Biochemist: A glutamate on one helix of this target faces both an arginine and a lysine of the starting minibinder. The target is a DUF2505 domain-containing protein from Pseudomonas.

Target: MKVNLEHKYNVDVDSLFALFQDPEFIIERYLETGSPSASLLELSDDDGVVIRVERVVEVDVPAFLGKFMQPTTQVLQTEHWHGEPGGPYINDMQVEIKGTPVKLHLTMQLLARGKGCVNLVEIDTKCGIPLIGSKIADFVARDAERTANLEYDFIKSYLKRK

Starting binder: LSPVVLIRLEYARRMVSKHVKSPARRRRLLALVDEFEAAVRAGVRGFSVELDYDHSLYGERRATLTIEEGGKVKLLVEILRRRPRRRQ

Predicted starting complex, target first:
Amino acid sequence: MKVNLEHKYNVDVDSLFALFQDPEFIIERYLETGSPSASLLELSDDDGVVIRVERVVEVDVPAFLGKFMQPTTQVLQTEHWHGEPGGPYINDMQVEIKGTPVKLHLTMQLLARGKGCVNLVEIDTKCGIPLIGSKIADFVARDAERTANLEYDFIKSYLKRK
Amino acid sequence: LSPVVLIRLEYARRMVSKHVKSPARRRRLLALVDEFEAAVRAGVRGFSVELDYDHSLYGERRATLTIEEGGKVKLLVEILRRRPRRRQ
């Protein structure tokens, strides 16, 4: 299951990249968009920028998926960013949903656009369980899309406060 | 210093300045961040500082700044205690 999003911002691309690496923003973003807890396990720059976050999520799991997914689960996400001033900045993000066989991968491209910038997001979700795996992947992809759009709204609000 | 190292140092100073209420403890923790920055600039390896603070909205946290033996500089921020939040 693949989903594509385009998120536009009124700040330059370097400012948006700096925000995505700000530990205060990283943690607050998740706590303010539905995660009961979030911890920054790593922010480092050894070959590109690495960001690892562990968080708890609460998901309204459909009854027919209740045997395969817990309503409260841990997510471990790992981001690898590369790029130079002026962009583009590329993020490869792997998301582990603990206790599931779901493969969730996001890519982000931060591109300069006039006075502002755009984030091109691709959500790629796979689940290899026979018969039910496509339905699980669809549910996870739609929830990731919903969450990404909530984060977009939060980011726009956050930028106004700066 | 790299821009990402500077972001981590600025974050540490901001959290200590905003959320550590005791002036003596605040000064001590800011001095640890200064010591960490000096260690990075001097090429020190295998060095760590821990900065405990009580975030007014989110509760008790620990920020750990580390220079690994291989020279990698990293930040870890963990939850020590959640602050109760009002929810529906």
């Amino acid at each position: 299951m693949k989903v594509n999003l385009e998120h536009k911002y009124n700040v330059d691309v370097d400012s948006l990249f700096a925000l995505f690496q700000d530990p205060e923003f990283i943690i607050e973003r998740y706590l303010e968009t539905g995660s009961p807890s979030a911890s920054l396990l790593e922010l480092s720059d050894d070959d590109g920028v690495v960001i690892r976050v562990e968080r708890v999520v609460e998901v309204d799991v459909p009854a027919f998926l209740g045997k395969f997914m817990q309503p409260t689960t841990q997510v471990l996400q790992t981001e690898h960013w590369h790029g130079e001033p002026g962009g583009p900045y590329i993020n490869d993000m792997q998301v582990e949903i603990k206790g599931t066989p779901v493969k969730l991968h996001l890519t982000m491209q931060l591109l300069a656009r006039g006075k502002g910038c755009v984030n091109l997001v691709e959500i790629d979700t796979k689940c290899g369980i026979p018969l039910i795996g496509s339905k699980i992947a669809d549910f996870v992809a739609r929830d990731a899309e919903r969450t990404a759009n909530l984060e977009y709204d939060f980011i726009k609000s956050y930028l106004k406060r700066k | 210093l790299s821009p990402v190292v500077l972001i981590r140092l600025e974050y540490a100073r901001r959290m200590v300045s905003k959320h550590v209420k005791s002036p003596a403890r605040r000064r001590r923790l800011l001095a640890l961040v200064d010591e960490f920055e000096a260690a990075v600039r001097a090429g020190v390896r295998g060095f760590s500082v821990e900065l405990d603070y009580d975030h007014s909205l989110y509760g008790e946290r620990r920020a750990t700044l580390t220079i690994e033996e291989g020279g990698k500089v990293k930040l870890l921020v963990e939850i020590l205690r959640r602050r109760p939040r009002r929810r529906q």

What surrounds that glutamate?

Structural biologist: That is Glu24, salt-bridged to binder Arg14 and Lys18 on helix 1. Nearby, the binder's strand 3 pairs with the target strand carrying Leu40 and Leu43. Nothing here has been assayed: structures and effects on binding are all model predictions. Each trial is compared with the reference, the best design so far.

Biochemist: What does Glu78Pro do, in strand 3?

Structural biologist: Predicted affinity falls sharply. Glu78 only grazes target Ser39, yet the variant cannot be placed reliably. Proline lacks an amide hydrogen and restricts the backbone, so it probably distorts the pairing strand.

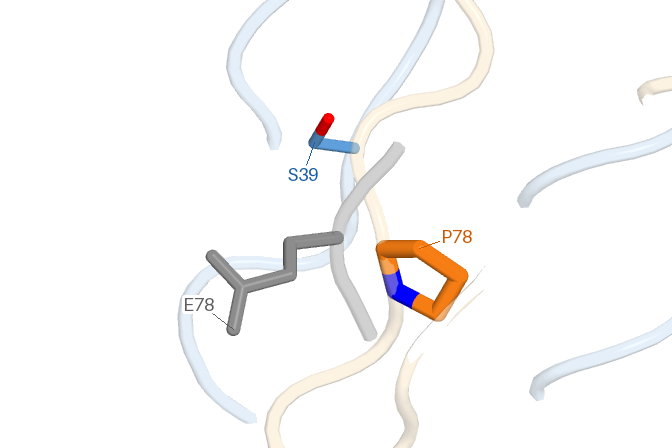
Glu78Pro overlaid on the reference pose near target Ser39, with the old side chain gray, the new one orange and target residues blue. Each close-up shows one of several predicted models, with close polar atoms joined by dashes; a bond that most other predictions lack is treated as absent in the text.

Biochemist: And Arg61Trp + Leu75Phe + Arg85Phe?

Structural biologist: Computed binding goes far down, with no dependable pose. Binder Leu75 rests against target Pro23, Leu40 and Leu43, where a ring may not fit. Phe85 also cannot keep Arg85's salt bridge to target Glu32, and Trp61 adds bulk in strand 2. Any could be responsible.

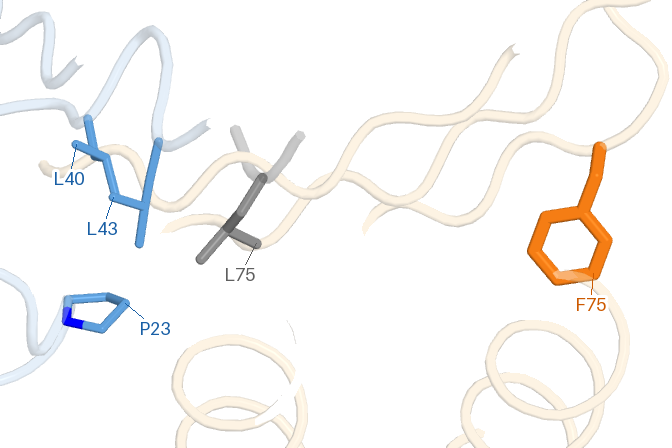
Leu75Phe overlaid on the reference pose, with target Pro23, Leu40 and Leu43.

Biochemist: What about Ile79Pro?

Structural biologist: It is predicted to weaken binding greatly. Ile79 lies against target Ser37 and Ala38; the proline meets Leu31 and Pro36 instead, in a different pose. Again, strand 3 seems to accommodate proline poorly.

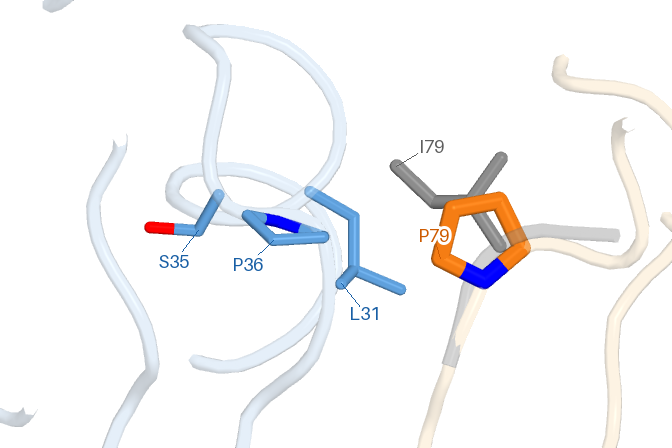
Ile79Pro, with the old binder overlaid on the new pose, near target Leu31, Ser35 and Pro36.

Biochemist: Lys74Leu, in the same strand?

Structural biologist: Predicted affinity drops steeply, and no convincing complex forms. Lys74 lies along target Glu42. A long, positive side chain plausibly suits that acidic neighbor better than a branched hydrocarbon does.

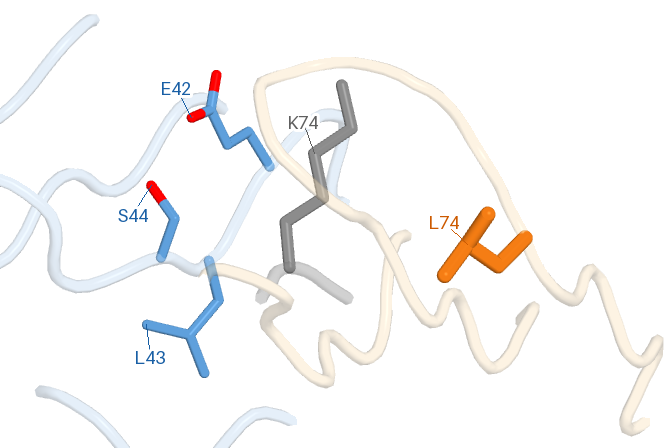
Lys74Leu overlaid on the reference pose, with target Glu42, Leu43 and Ser44.

Biochemist: How does Val5Ile + Arg61Asn + Val77Ala + Arg82Tyr fare?

Structural biologist: It is expected to reduce affinity severely, and its placement is uncertain. Binder Val5, Arg61 and Arg82 only brush the target, whereas Val77 nestles against target Ile27 and Leu40. Alanine would cover less of that hydrophobic patch, though its effect is not isolated.

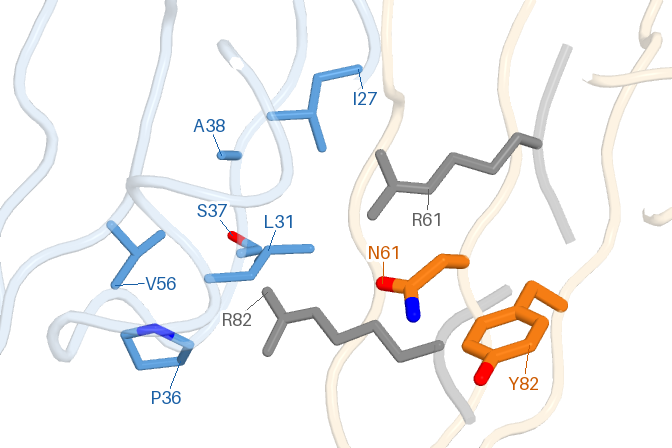
Arg82Tyr and Arg61Asn overlaid on the reference pose, with target Ile27, Leu31, Pro36, Ser37, Ala38 and Val56.

Biochemist: And Tyr11Leu + Arg14Leu + Leu75Val + Val77Arg?

Structural biologist: Computed binding goes down heavily, leaving no trustworthy pose. In the reference, Tyr11 covers target Pro23 and Glu24, and Arg14 forms salt bridges with target Asp22 and Glu24. These changes remove that ring and charge, shorten Leu75 and put a charge where Val77 meets hydrophobic residues. Each might hurt.

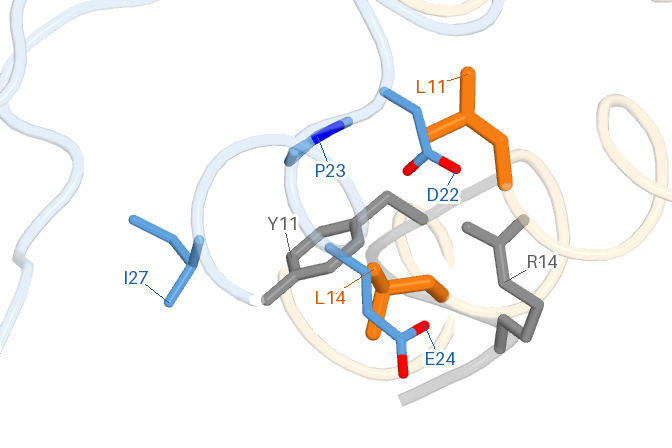
Tyr11Leu and Arg14Leu, with target Asp22, Pro23, Glu24 and Ile27.

Biochemist: What comes of Ser2Asn + Leu6Gly + Arg8Tyr + Leu76Lys?

Structural biologist: Predicted affinity rises, and this becomes the reference. Asn2 keeps serine's hydrogen bond to target Asp45 and also leans against it. Tyr8, on helix 1, gives up arginine's salt bridge to Asp45 but hydrogen-bonds to the target backbone at Ser44 as well as Leu43. Lys76 touches target Leu41, as leucine did, and position 6 makes no lasting contact either way. Binder Ile7 also reaches target Pro23. The gain belongs to the set.

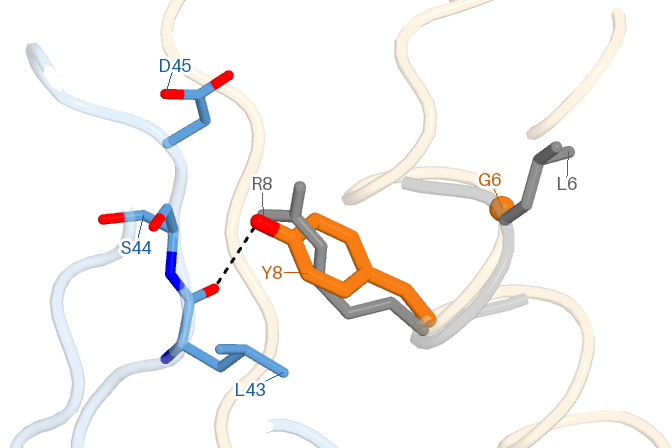
Arg8Tyr and Leu6Gly, with target Leu43, Ser44 and Asp45.

Biochemist: From there, Ile79Leu?

Structural biologist: It is predicted to strengthen binding, so it carries forward. Isoleucine's contact with target Ser37 gives way to a backbone hydrogen bond to Ser39, although binder Asn2 sits less snugly on target Asp45. Moving the side chain's branch outward may let the strand settle differently in this background.

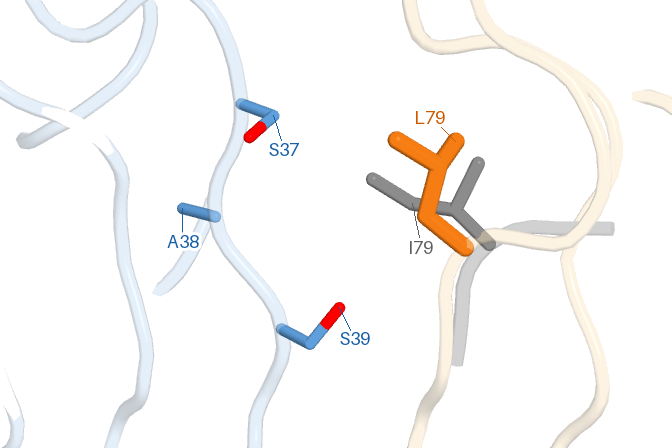
Ile79Leu, with target Ser37, Ala38 and Ser39.

Biochemist: Then Asn2Ser + Lys74Leu + Lys76Arg?

Structural biologist: Predicted affinity falls a long way, with no reliable pose. Serine previously made the same hydrogen bond to target Asp45, and arginine preserves the charge beside target Leu41. Losing the lysine next to target Glu42 is the likeliest cause, since that alone was very costly earlier.

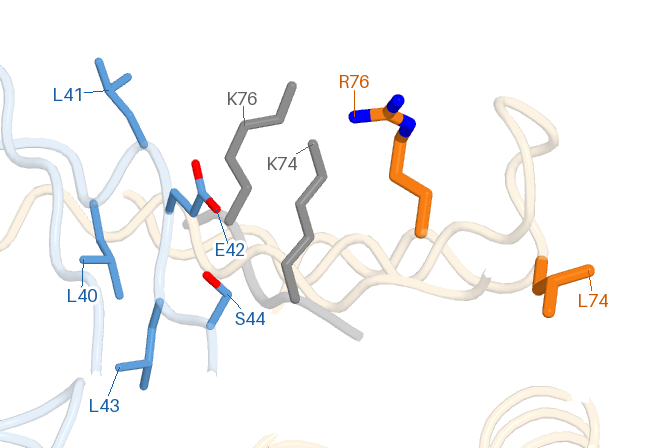
Lys74Leu and Lys76Arg overlaid on the reference pose, with target Leu40, Leu41, Glu42, Leu43 and Ser44.

Biochemist: What about Tyr11Leu + Arg61Lys + Leu75Arg + Glu78Ser?

Structural biologist: These are expected to reduce affinity drastically, and the docking is uncertain. Arg75 would bring charge against target Pro23 and Leu43, while Leu11 removes the ring over target Pro23 and Glu24. Lys61 may miss the hydrogen bond Arg61 now makes to the target's Ala38 backbone. Position 78 had little contact to lose, but the effects cannot be separated.

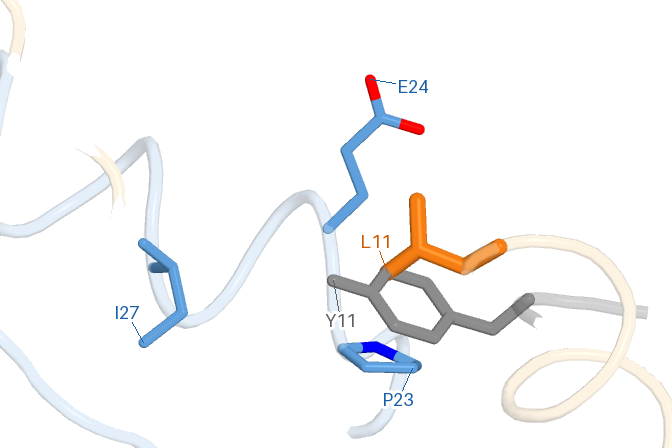
Tyr11Leu, with target Pro23, Glu24 and Ile27.

Biochemist: And Ile7Leu + Arg14Glu + Leu79Tyr?

Structural biologist: Computed binding goes down markedly. Glu14 replaces the salt bridges to target Asp22 and Glu24 with a negative charge close to Glu24, a plausible source of repulsion. Leu7 keeps target Gln21 but loses Pro23. Tyr79 trades the hydrogen bond to target Ser39 for contact with Leu31, Ser37 and Ala38, which evidently does not rescue the set.

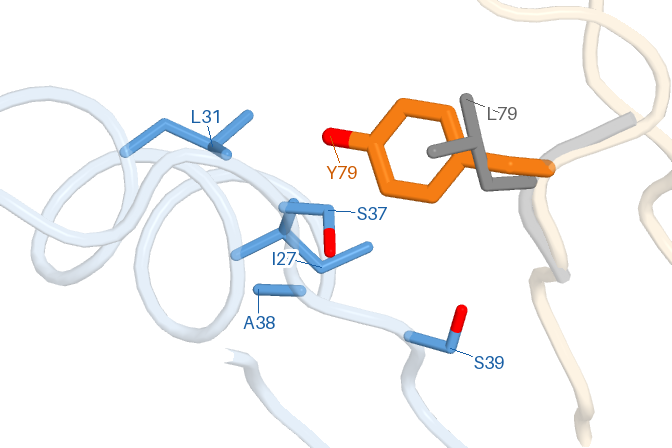
Leu79Tyr, with target Ile27, Leu31, Ser37, Ala38 and Ser39.

Biochemist: What does Tyr8Gln do?

Structural biologist: Predicted affinity holds about level, so the reference stays. Glutamine hydrogen-bonds to the target backbone at Leu40 rather than Leu43 and Ser44. Binder Lys74 gains contact with target Ser39, while binder Arg14 loses its bridge to Glu24. The ring appears dispensable, perhaps because another hydrogen-bond donor can serve.

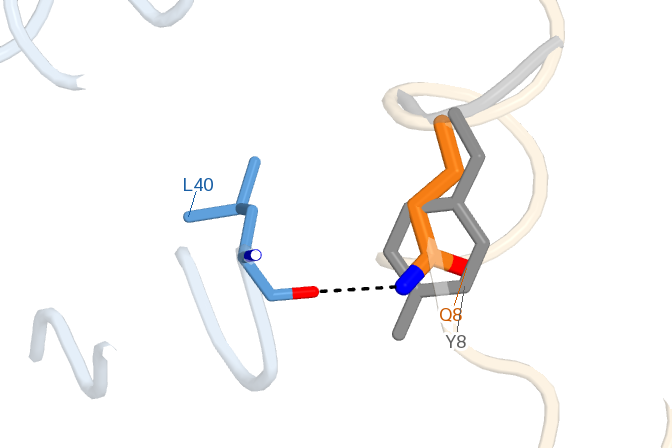
Tyr8Gln, with the old binder overlaid on the new pose, near target Leu40.

Biochemist: And Tyr8Gln + Glu50Gln + Leu79Ile?

Structural biologist: Together they are expected to enhance affinity, giving a new reference. Here Gln8 touches target Leu43 and hydrogen-bonds to its backbone. Binder Asn2 closes onto target Asp45, and Val4 onto Leu43 and Ser44, though Ile7 loses Pro23. Ile79 only skims target Ala38 and Ser39. Position 50, in strand 1, has no persistent contact, but removing its negative charge might help against an acidic site. Tyr8Gln alone was neutral and Leu79Ile undoes an earlier gain, so context seems to matter.

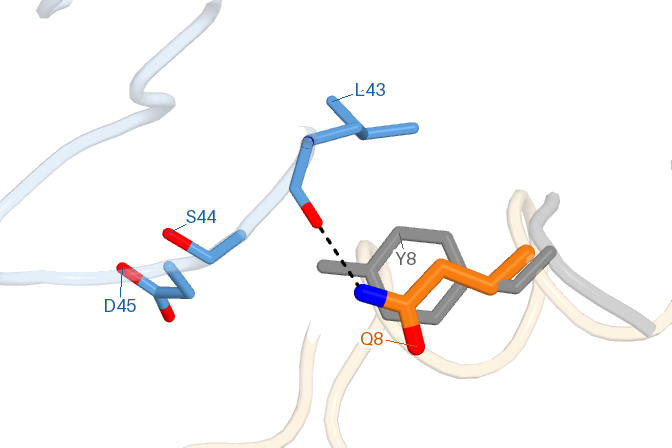
Tyr8Gln, with target Leu43, Ser44 and Asp45.

Biochemist: How about Ile7Glu + Lys72Arg + Leu75Ile + Arg82Lys?

Structural biologist: They are predicted to weaken binding substantially. The pose shifts, with Ile75 pairing to the target backbone at Leu40, whereas Leu75 paired at Leu43. Glu7 leaves target Gln21, Arg72 lacks lysine's salt bridge to target Glu42, and Lys82 loses arginine's hydrogen bond to the target's Pro36 backbone. The strand seems to slip out of register, though no single change can be blamed.

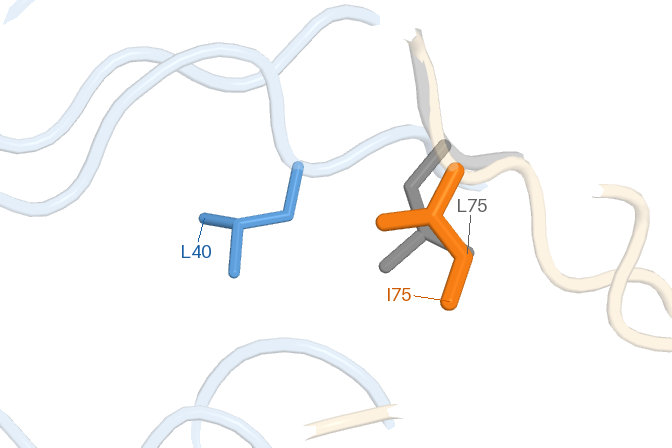
Leu75Ile, with the old binder overlaid on the new pose, near target Leu40.

Biochemist: And Lys72His?

Structural biologist: Computed binding goes down. Lys72, in strand 3, bridges to target Glu42 and lies against Ser44 and Asp46; histidine keeps no stable contact, and the pose changes. Shorter and mostly uncharged, it probably cannot hold this acidic stretch.

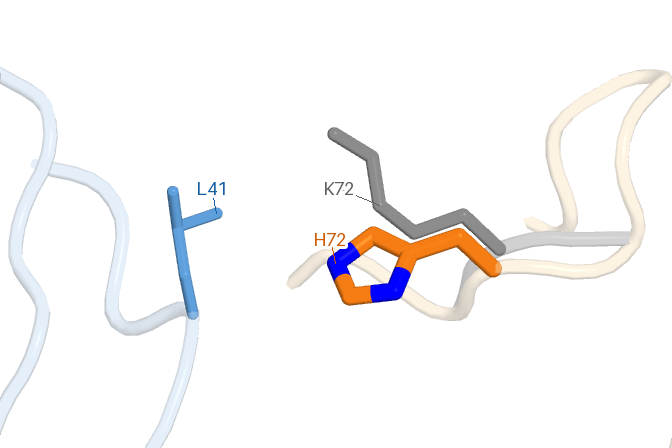
Lys72His, with the old binder overlaid on the new pose, near target Leu41.

Biochemist: Which design comes out best?

Structural biologist: The reference reached with Tyr8Gln + Glu50Gln + Leu79Ile. Relative to the start, it carries Ser2Asn + Leu6Gly + Arg8Gln + Glu50Gln + Leu76Lys. Its predicted affinity is far higher, and its interface is modelled with confidence.

Final binder: LNPVVGIQLEYARRMVSKHVKSPARRRRLLALVDEFEAAVRAGVRGFSVQLDYDHSLYGERRATLTIEEGGKVKLKVEILRRRPRRRQ

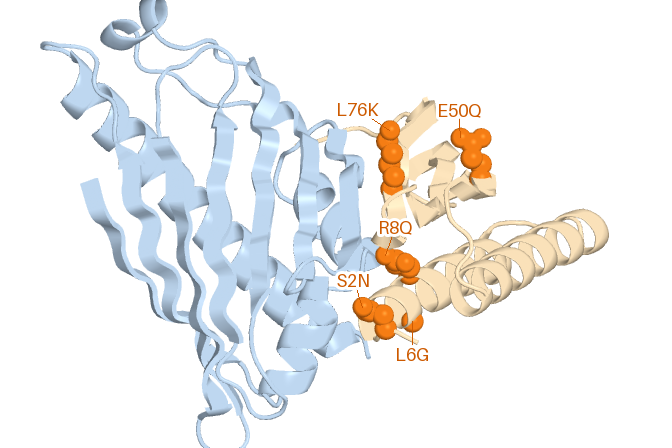
The final complex, with the target pale blue, the binder pale orange and side chains that differ from the start as orange spheres.

Biochemist: So what does this target want?

Structural biologist: The predictions favor a regular strand with hydrophobic side chains, flanked by positive charges. Binder Leu75 and Val77 pair with the target backbone at Leu43 and Leu40 and cover the patch including Pro23 and Ile27. Binder Lys72 and Lys74 suit target Glu42, and single changes support both.

On helix 1, the favored design keeps Arg14 and Lys18 facing target Glu24, Tyr11 over Pro23 and Ile7 against Gln21. Hydrogen-bond donors at binder positions 2 and 8 meet target Asp45 and the Leu43 backbone. Binder Tyr58, never varied, hydrogen-bonds to target Glu32, and position 79 takes leucine or isoleucine depending on context.

The predictions argue against proline at binder positions 78 and 79 and against losing the lysines at 72 and 74. More tentatively, since these changes came in groups, they disfavor an acid at 14, leucine at 11, and reshaping or charging the side chains at 75 and 77.